# Side-chain replacements in a minibinder against QuuD

The target is the prophage antitermination protein Q homolog QuuD from *Escherichia coli*: MRDIQMVLERWGAWAANNHEDVTWSSIAAGFKGLITSKVKSRPQCCDDDAMIICGCMARLKKNNSDLHDLLVDYYVVGMTFMSLAGKHCCSDGYIGKRLQKAEGIIEGMLMALDIRLEMDIVVNNSN

The starting binder has 71 residues: SPRSASEIASAMALEIGNAFVKENGVKASDFKTDEEMLEASRDFFEKYDFSLPAVILYVKRFMQKEREANQ

Predicted structure:
Amino acid sequence: MRDIQMVLERWGAWAANNHEDVTWSSIAAGFKGLITSKVKSRPQCCDDDAMIICGCMARLKKNNSDLHDLLVDYYVVGMTFMSLAGKHCCSDGYIGKRLQKAEGIIEGMLMALDIRLEMDIVVNNSN
Amino acid sequence: SPRSASEIASAMALEIGNAFVKENGVKASDFKTDEEMLEASRDFFEKYDFSLPAVILYVKRFMQKEREANQ
Repeated sequence: MRDIQMVLERWGAWAANNHEDVTWSSIAAGFKGLITSKVKSRPQCCDDDAMIICGCMARLKKNNSDLHDLLVDYYVVGMTFMSLAGKHCCSDGYIGKRLQKAEGIIEGMLMALDIRLEMDIVVNNSN
Repeated sequence: SPRSASEIASAMALEIGNAFVKENGVKASDFKTDEEMLEASRDFFEKYDFSLPAVILYVKRFMQKEREANQ
């Protein structure tokens, strides 16, 4: 089983570094607020992997926009569990459980489609 | 059977691009350049919450595959 947290961290870094054309994009307006420098400095995935994860995120948004928004807030914006708990008026533990659910849904999409990401090679480093 | 990341990205771009052309009653061949499709699909891609660079990647891949299919 792949490390879905590492996958989403690398996708989040890609997204954070590829959102900045404000002159065209009501689309980019979804990244309201300051994206943290920690997220922008993480290793990024390649463009093909980013396209795949963006496609999975679009499917998640159609079926569960709250979980989609949670993944964006955590992996792209870089909000902490405490900040998310405050935003949603709930416990850190509840945020953690909802995040795990969202991660599992994305993992399930990748598994069901028999997807092998370029970043899977990095994680599995079989030299 | 395993597919490369490039093949999967292309399949996703085709799925979303085909949804766009079907929803709007157009054909990919109605667009002479990637930029024409990008501008025509702006409102459609807003539903996916994609950043502009992500939309550009999707549109470019879709148009590339459509041109290849018409060869």

The site centers on a helical stretch of the target. Binder helix 1 lies against target Asp48, Met51 and Ile52, helix 3 meets target Trp14, Asn18 and Met51, and helix 2 reaches target Trp24 in a loop.

All structures and binding outcomes here are predictions, with no experimental measurements behind them. Each variant is built on and compared with the incumbent, the best design so far.

## A9M and R61N

Combining A9M in helix 1 with R61N in helix 3 sharply reduces predicted binding and leaves no reliable pose. Binder Ala9 and Arg61 originally both contact target Asp48 and Met51. Methionine may crowd that spot, while neutral asparagine cannot reproduce arginine's salt bridge to target Asp48.

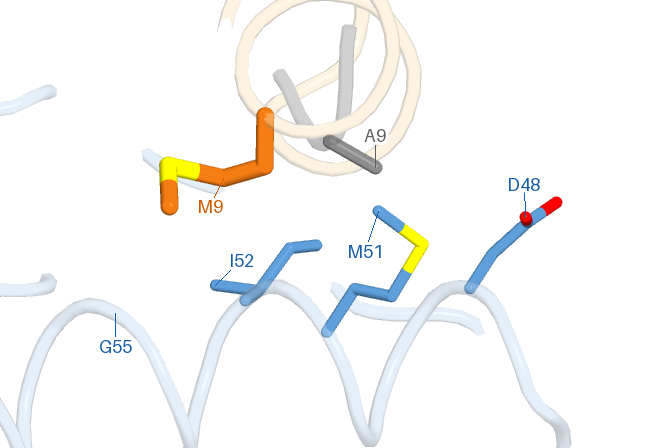
A9M beside target Asp48, Met51 and Ile52, with the old side chain gray, the new orange and target residues blue. Here and below, any dashes link polar atoms that lie close in one sampled model; the discussion ignores those that don't recur across predictions.

## M12T and L57Y

Predicted affinity is far lower with M12T in helix 1 and L57Y in helix 3, and the binder's placement is uncertain. In the incumbent, Met12 covers target Ile52, while Leu57 nestles among target Trp14, Asp47 and Met51. Threonine may be too short, or tyrosine too bulky.

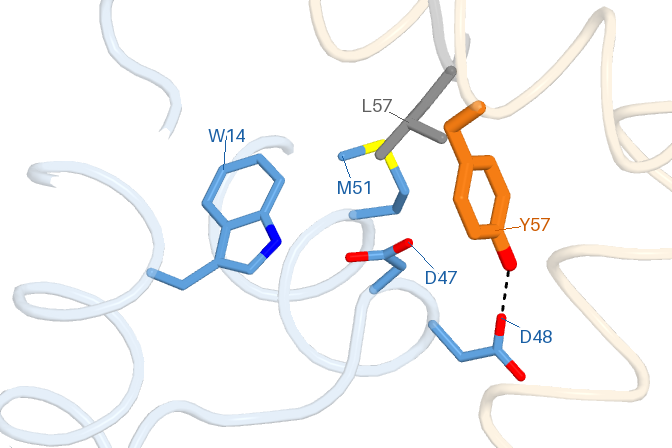
L57Y among target Trp14, Asp47, Asp48 and Met51.

## A9V and L52V

A9V with L52V in helix 3 is predicted to destabilize the complex severely, and no dependable arrangement emerges. Branching at binder position 9 could crowd target Asp48 and Met51, while shortening binder Leu52 could weaken its contact with target Trp24.

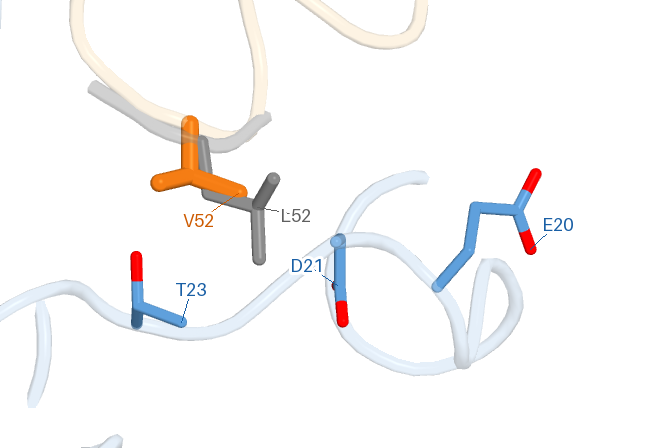
L52V near target Glu20, Asp21 and Thr23, with the old binder overlaid on the new pose.

## F45L and D49G

Predicted binding is improved by F45L in helix 2 and D49G in the following loop, so both carry forward. Binder position 45 has no persistent target contact before or after. Glycine gives up binder Asp49's salt bridge to target Lys61, but also removes a negative charge near target Asp69. Reduced repulsion or a freer loop may help, though neither replacement is tested alone.

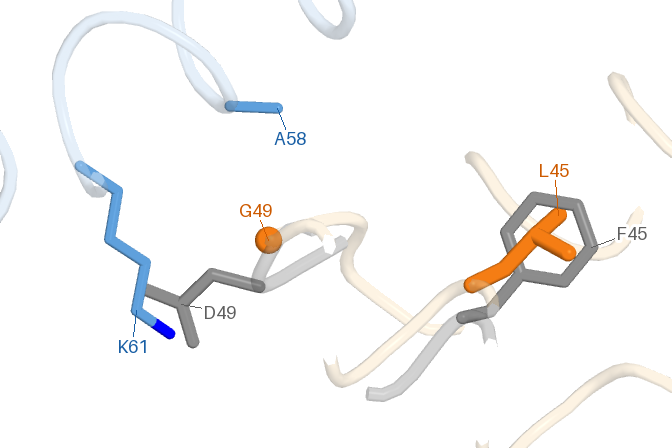
D49G and F45L with target Ala58 and Lys61, the old binder overlaid on the new pose.

## A13I and L57N

With A13I in helix 1 and L57N, predicted affinity falls steeply and the pose becomes unreliable. Binder Ala13 only grazes target Met51, yet isoleucine may not fit there. Polar asparagine is probably a poor substitute for leucine against target Trp14 and Met51.

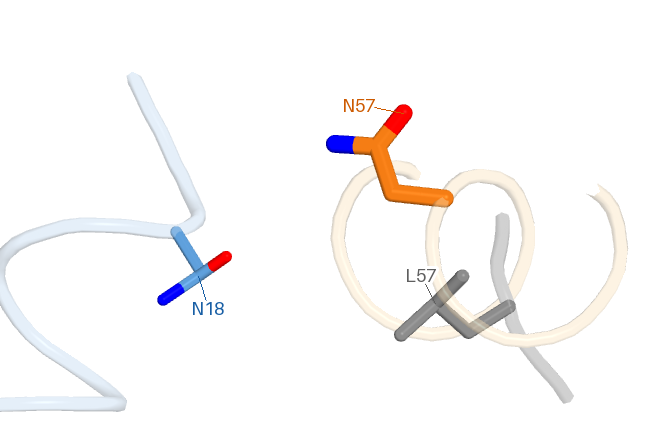
L57N near target Asn18, with the old binder overlaid on the new pose.

## I8R and Y48I

I8R in helix 1 and Y48I in helix 2 greatly reduce predicted binding, and the binder shifts. Arginine retains isoleucine's contacts with target Ile52 and Ile115, but brings a possibly costly charge to this hydrophobic patch. Binder position 48 still skims target Lys62 and leaves target Ala58.

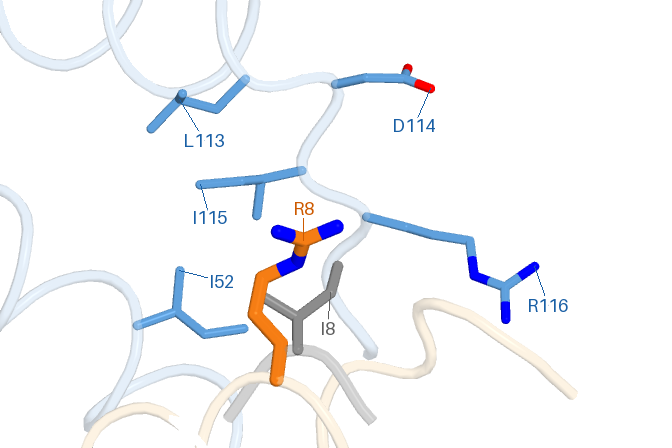
I8R beside target Ile52, Leu113 and Ile115.

## A9Y and L38V

Pairing A9Y with L38V in helix 2 gives much lower predicted affinity and no trustworthy pose. Binder Leu38 has no lasting target contact in the incumbent, so suspicion falls on fitting a tyrosine ring against target Asp48 and Met51.

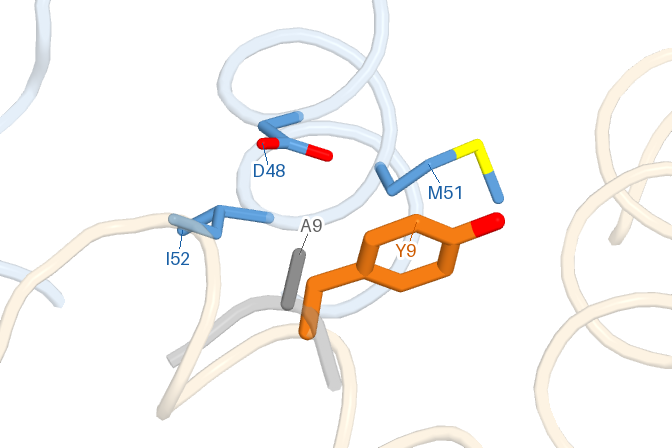
A9Y beside target Asp48, Met51 and Ile52.

## P2L and F50L

The loop replacements P2L and F50L leave predicted binding essentially unchanged and are not kept. Binder position 2 still meets target Arg116, while position 50 keeps target Cys54 but loses Gly55 and Ala58. New hydrogen bonds from binder Arg3 to the target backbone may compensate.

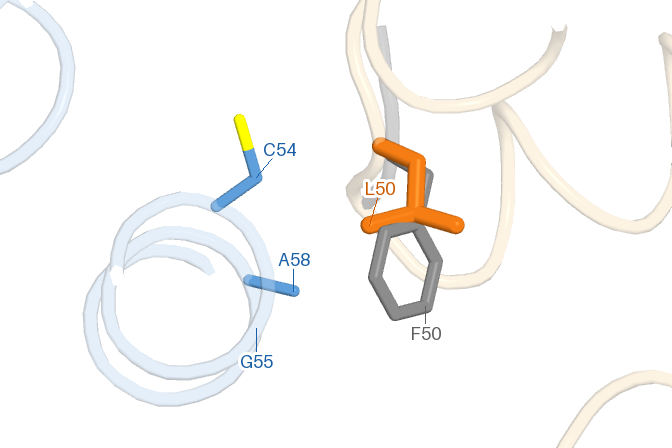
F50L beside target Cys54, Gly55 and Ala58.

## M12F and R42K

Predicted affinity holds about level with M12F and the helix 2 replacement R42K, so the incumbent stays. Phenylalanine extends methionine's contact with target Ile52 to Gly55 and Leu113, while neither residue at binder position 42 steadily engages the target. Broader contact does not guarantee a better design.

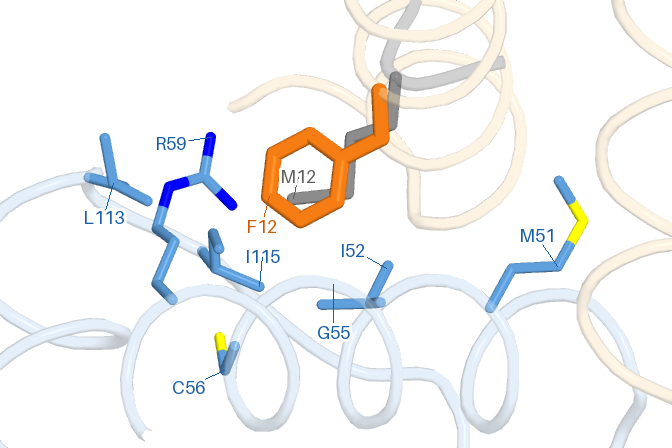
M12F among target Ile52, Gly55 and Leu113.

## A13V and R42I

Together, A13V and R42I are predicted to destabilize the complex strongly. Valine now rests on target Met51 and isoleucine on target Ile27, but binder Ala5 loses target Leu117 and Glu118, and binder Pro53 loses target Asn18. The new packing may disturb the fit elsewhere.

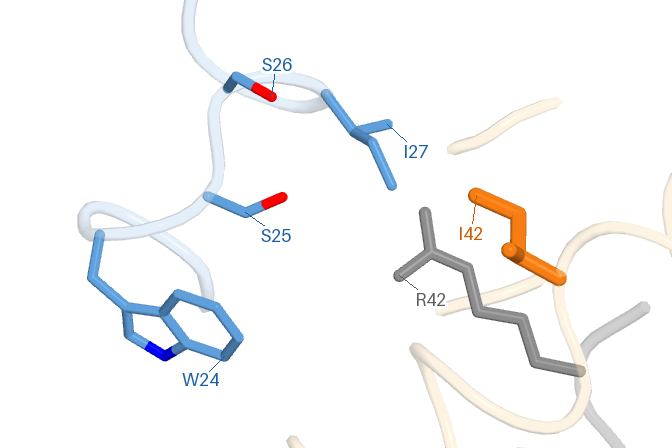
R42I near target Trp24, Ser26 and Ile27.

## P2I and P53I

Predicted binding is reduced when P2I accompanies P53I in helix 3. Binder position 2 keeps target Arg116, and position 53 adds target Val22 to Trp14 and Asn18. These contacts do not explain the decline.

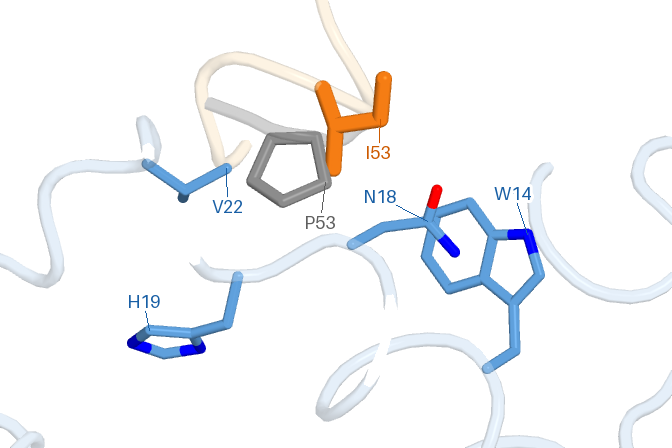
P53I among target Trp14, Asn18 and Val22.

## M12F and P53T

M12F with P53T makes little difference to predicted affinity, and neither is retained. Phenylalanine again spreads beyond target Ile52, this time also reaching Arg59. Threonine preserves proline's contacts with target Trp14 and Asn18 and hydrogen-bonds to the latter's backbone, suggesting that a compact polar residue is tolerated here.

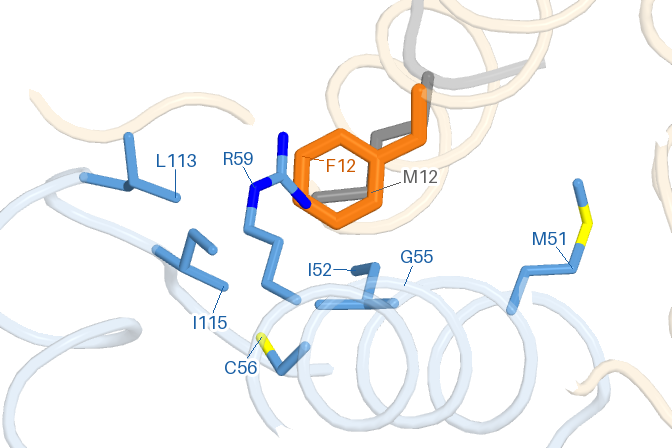
M12F among target Ile52, Gly55, Arg59 and Leu113.

## Y48E and V55A

Y48E and the helix 3 replacement V55A are predicted to stabilize the complex, and this variant becomes the incumbent. Where tyrosine only brushes target Ala58 and Lys62, glutamate forms a salt bridge with that lysine. Binder Ala55 contacts target Trp24, which valine does not consistently do. Charge pairing, a closer approach or both could account for the gain.

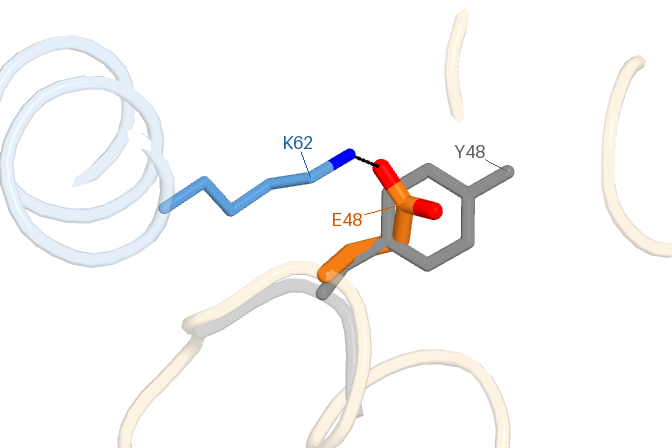
Y48E beside target Lys62.

## A5R and P53F

Predicted affinity drops markedly with A5R in helix 1 and P53F. Arginine adds a salt bridge to target Asp49, and phenylalanine trades target His19 for Glu20. However, binder Ala9 loses target Asp48 and binder Leu57 loses target Asp47, so the added bulk may unseat the center of the interface.

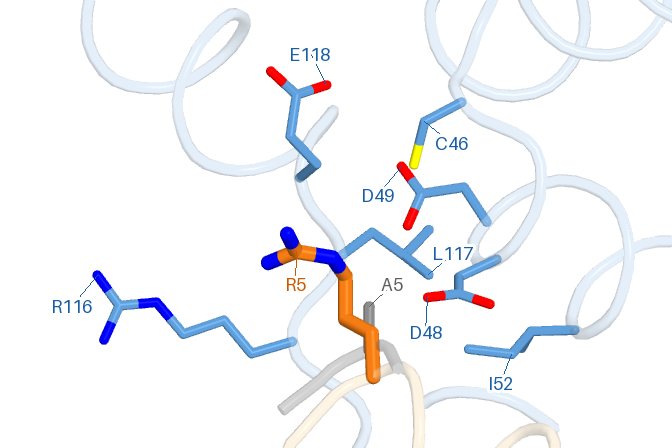
A5R among target Asp49, Arg116, Leu117 and Glu118.

## E46K and A54G

With E46K in helix 2 and A54G in helix 3, predicted binding is about the same, and the incumbent stands. Lysine, like glutamate, lies against target Trp24. Glycine lacks the methyl group that rests on target Cys54, a loss perhaps offset by binder Leu45 reaching target Trp24.

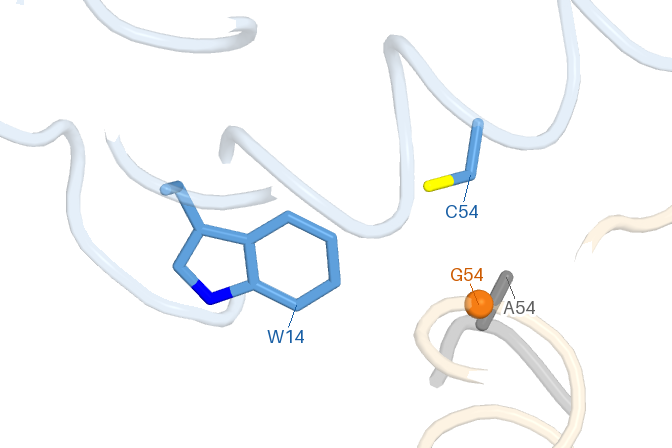
A54G near target Trp14 and Cys54.

## L52R and I56Y

The helix 3 pair L52R and I56Y has no clear effect on predicted affinity and is not carried forward. Arginine keeps leucine's contacts with target Val22, Thr23 and Trp24, plausibly through its hydrocarbon stem. Binder position 56 loses target Val22, which binder Pro53 picks up.

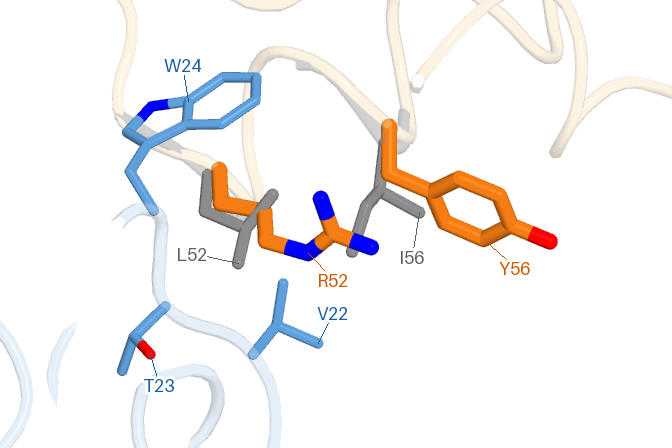
L52R and I56Y with target Val22, Thr23 and Trp24.

## I8W and A9F

Introducing I8W and A9F lowers predicted affinity. Tryptophan adds target Leu113 to Ile52 and Ile115, while phenylalanine keeps target Met51 but loses Asp48. Adjacent large rings may keep helix 1 from seating well, consistent with the other enlargements of binder Ala9.

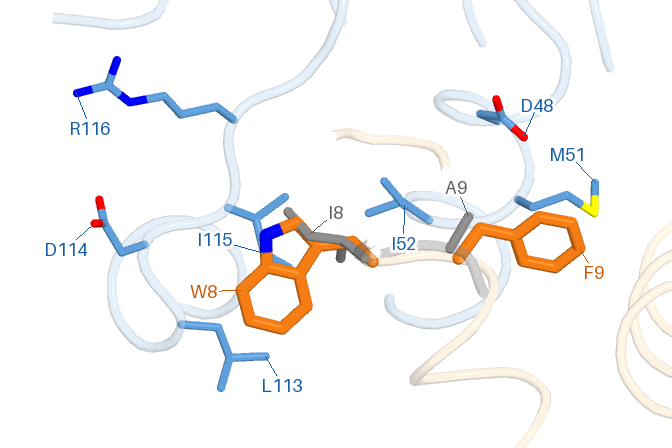
I8W and A9F among target Asp48, Met51, Ile52 and Ile115.

## I8V and E46K

Predicted binding is slightly improved by I8V with E46K, and both are kept. Valine maintains contact with target Ile52 and Ile115, and lysine with target Trp24. Binder Arg3 gains backbone hydrogen bonds with target Asp114 and Arg116. The smaller valine may let the binder's N-terminus settle, though its contribution is not isolated.

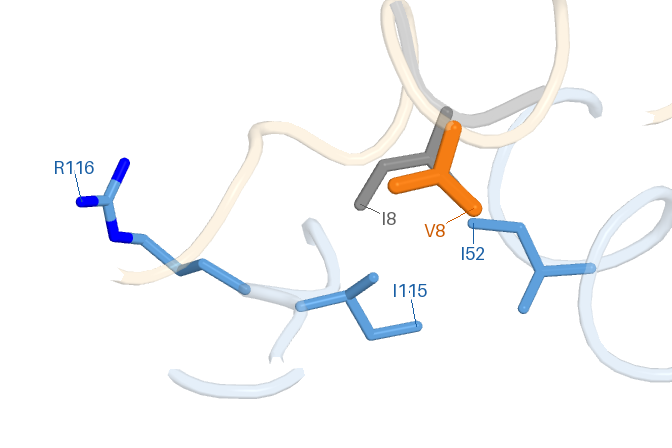
I8V beside target Ile52, Ile115 and Arg116.

## The design with I8V, F45L, E46K, Y48E, D49G and V55A

The best design overall has a confidently modelled interface and far higher predicted affinity than the start: SPRSASEVASAMALEIGNAFVKENGVKASDFKTDEEMLEASRDFLKKEGFSLPAAILYVKRFMQKEREANQ

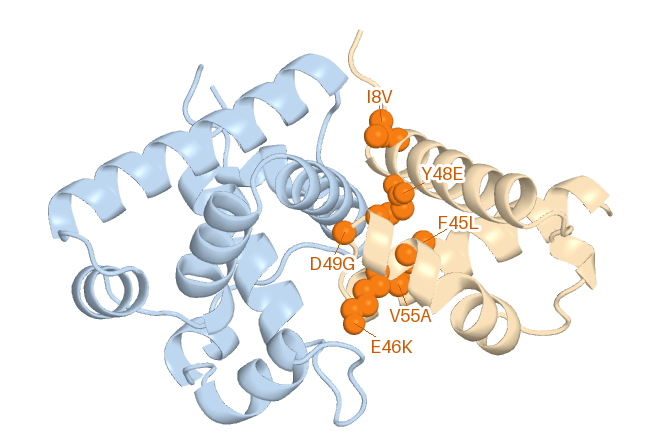
The final complex, with the target pale blue, the binder pale orange and side chains that differ from the start as orange spheres.

## What QuuD wants from a binder

The predictions favor a closely fitted hydrophobic center. Binder positions 8 and 12 suit nonpolar side chains against target Ile52, modest at 8 and as large as phenylalanine at 12. Small Ala9, aliphatic Leu57 and aromatic Tyr58 on the binder surround target Met51.

Around this center, the favored design pairs binder Arg61 with target Asp48 and binder Glu48 with target Lys62. A compact residue at binder position 53 meets target Trp14 and Asn18, binder positions 42, 45, 46, 52 and 55 cradle target Trp24, and the binder's N-terminal backbone pairs with target Asp114 and Arg116.

Because the replacements come in pairs, the cautions are inferences. The predictions argue against enlarging binder Ala9 or Ala13, placing arginine at position 8, putting tyrosine or asparagine at 57, or adding a bulky hydrophobic residue at 53. Extra peripheral contacts appear to be worth little if they disturb the central fit.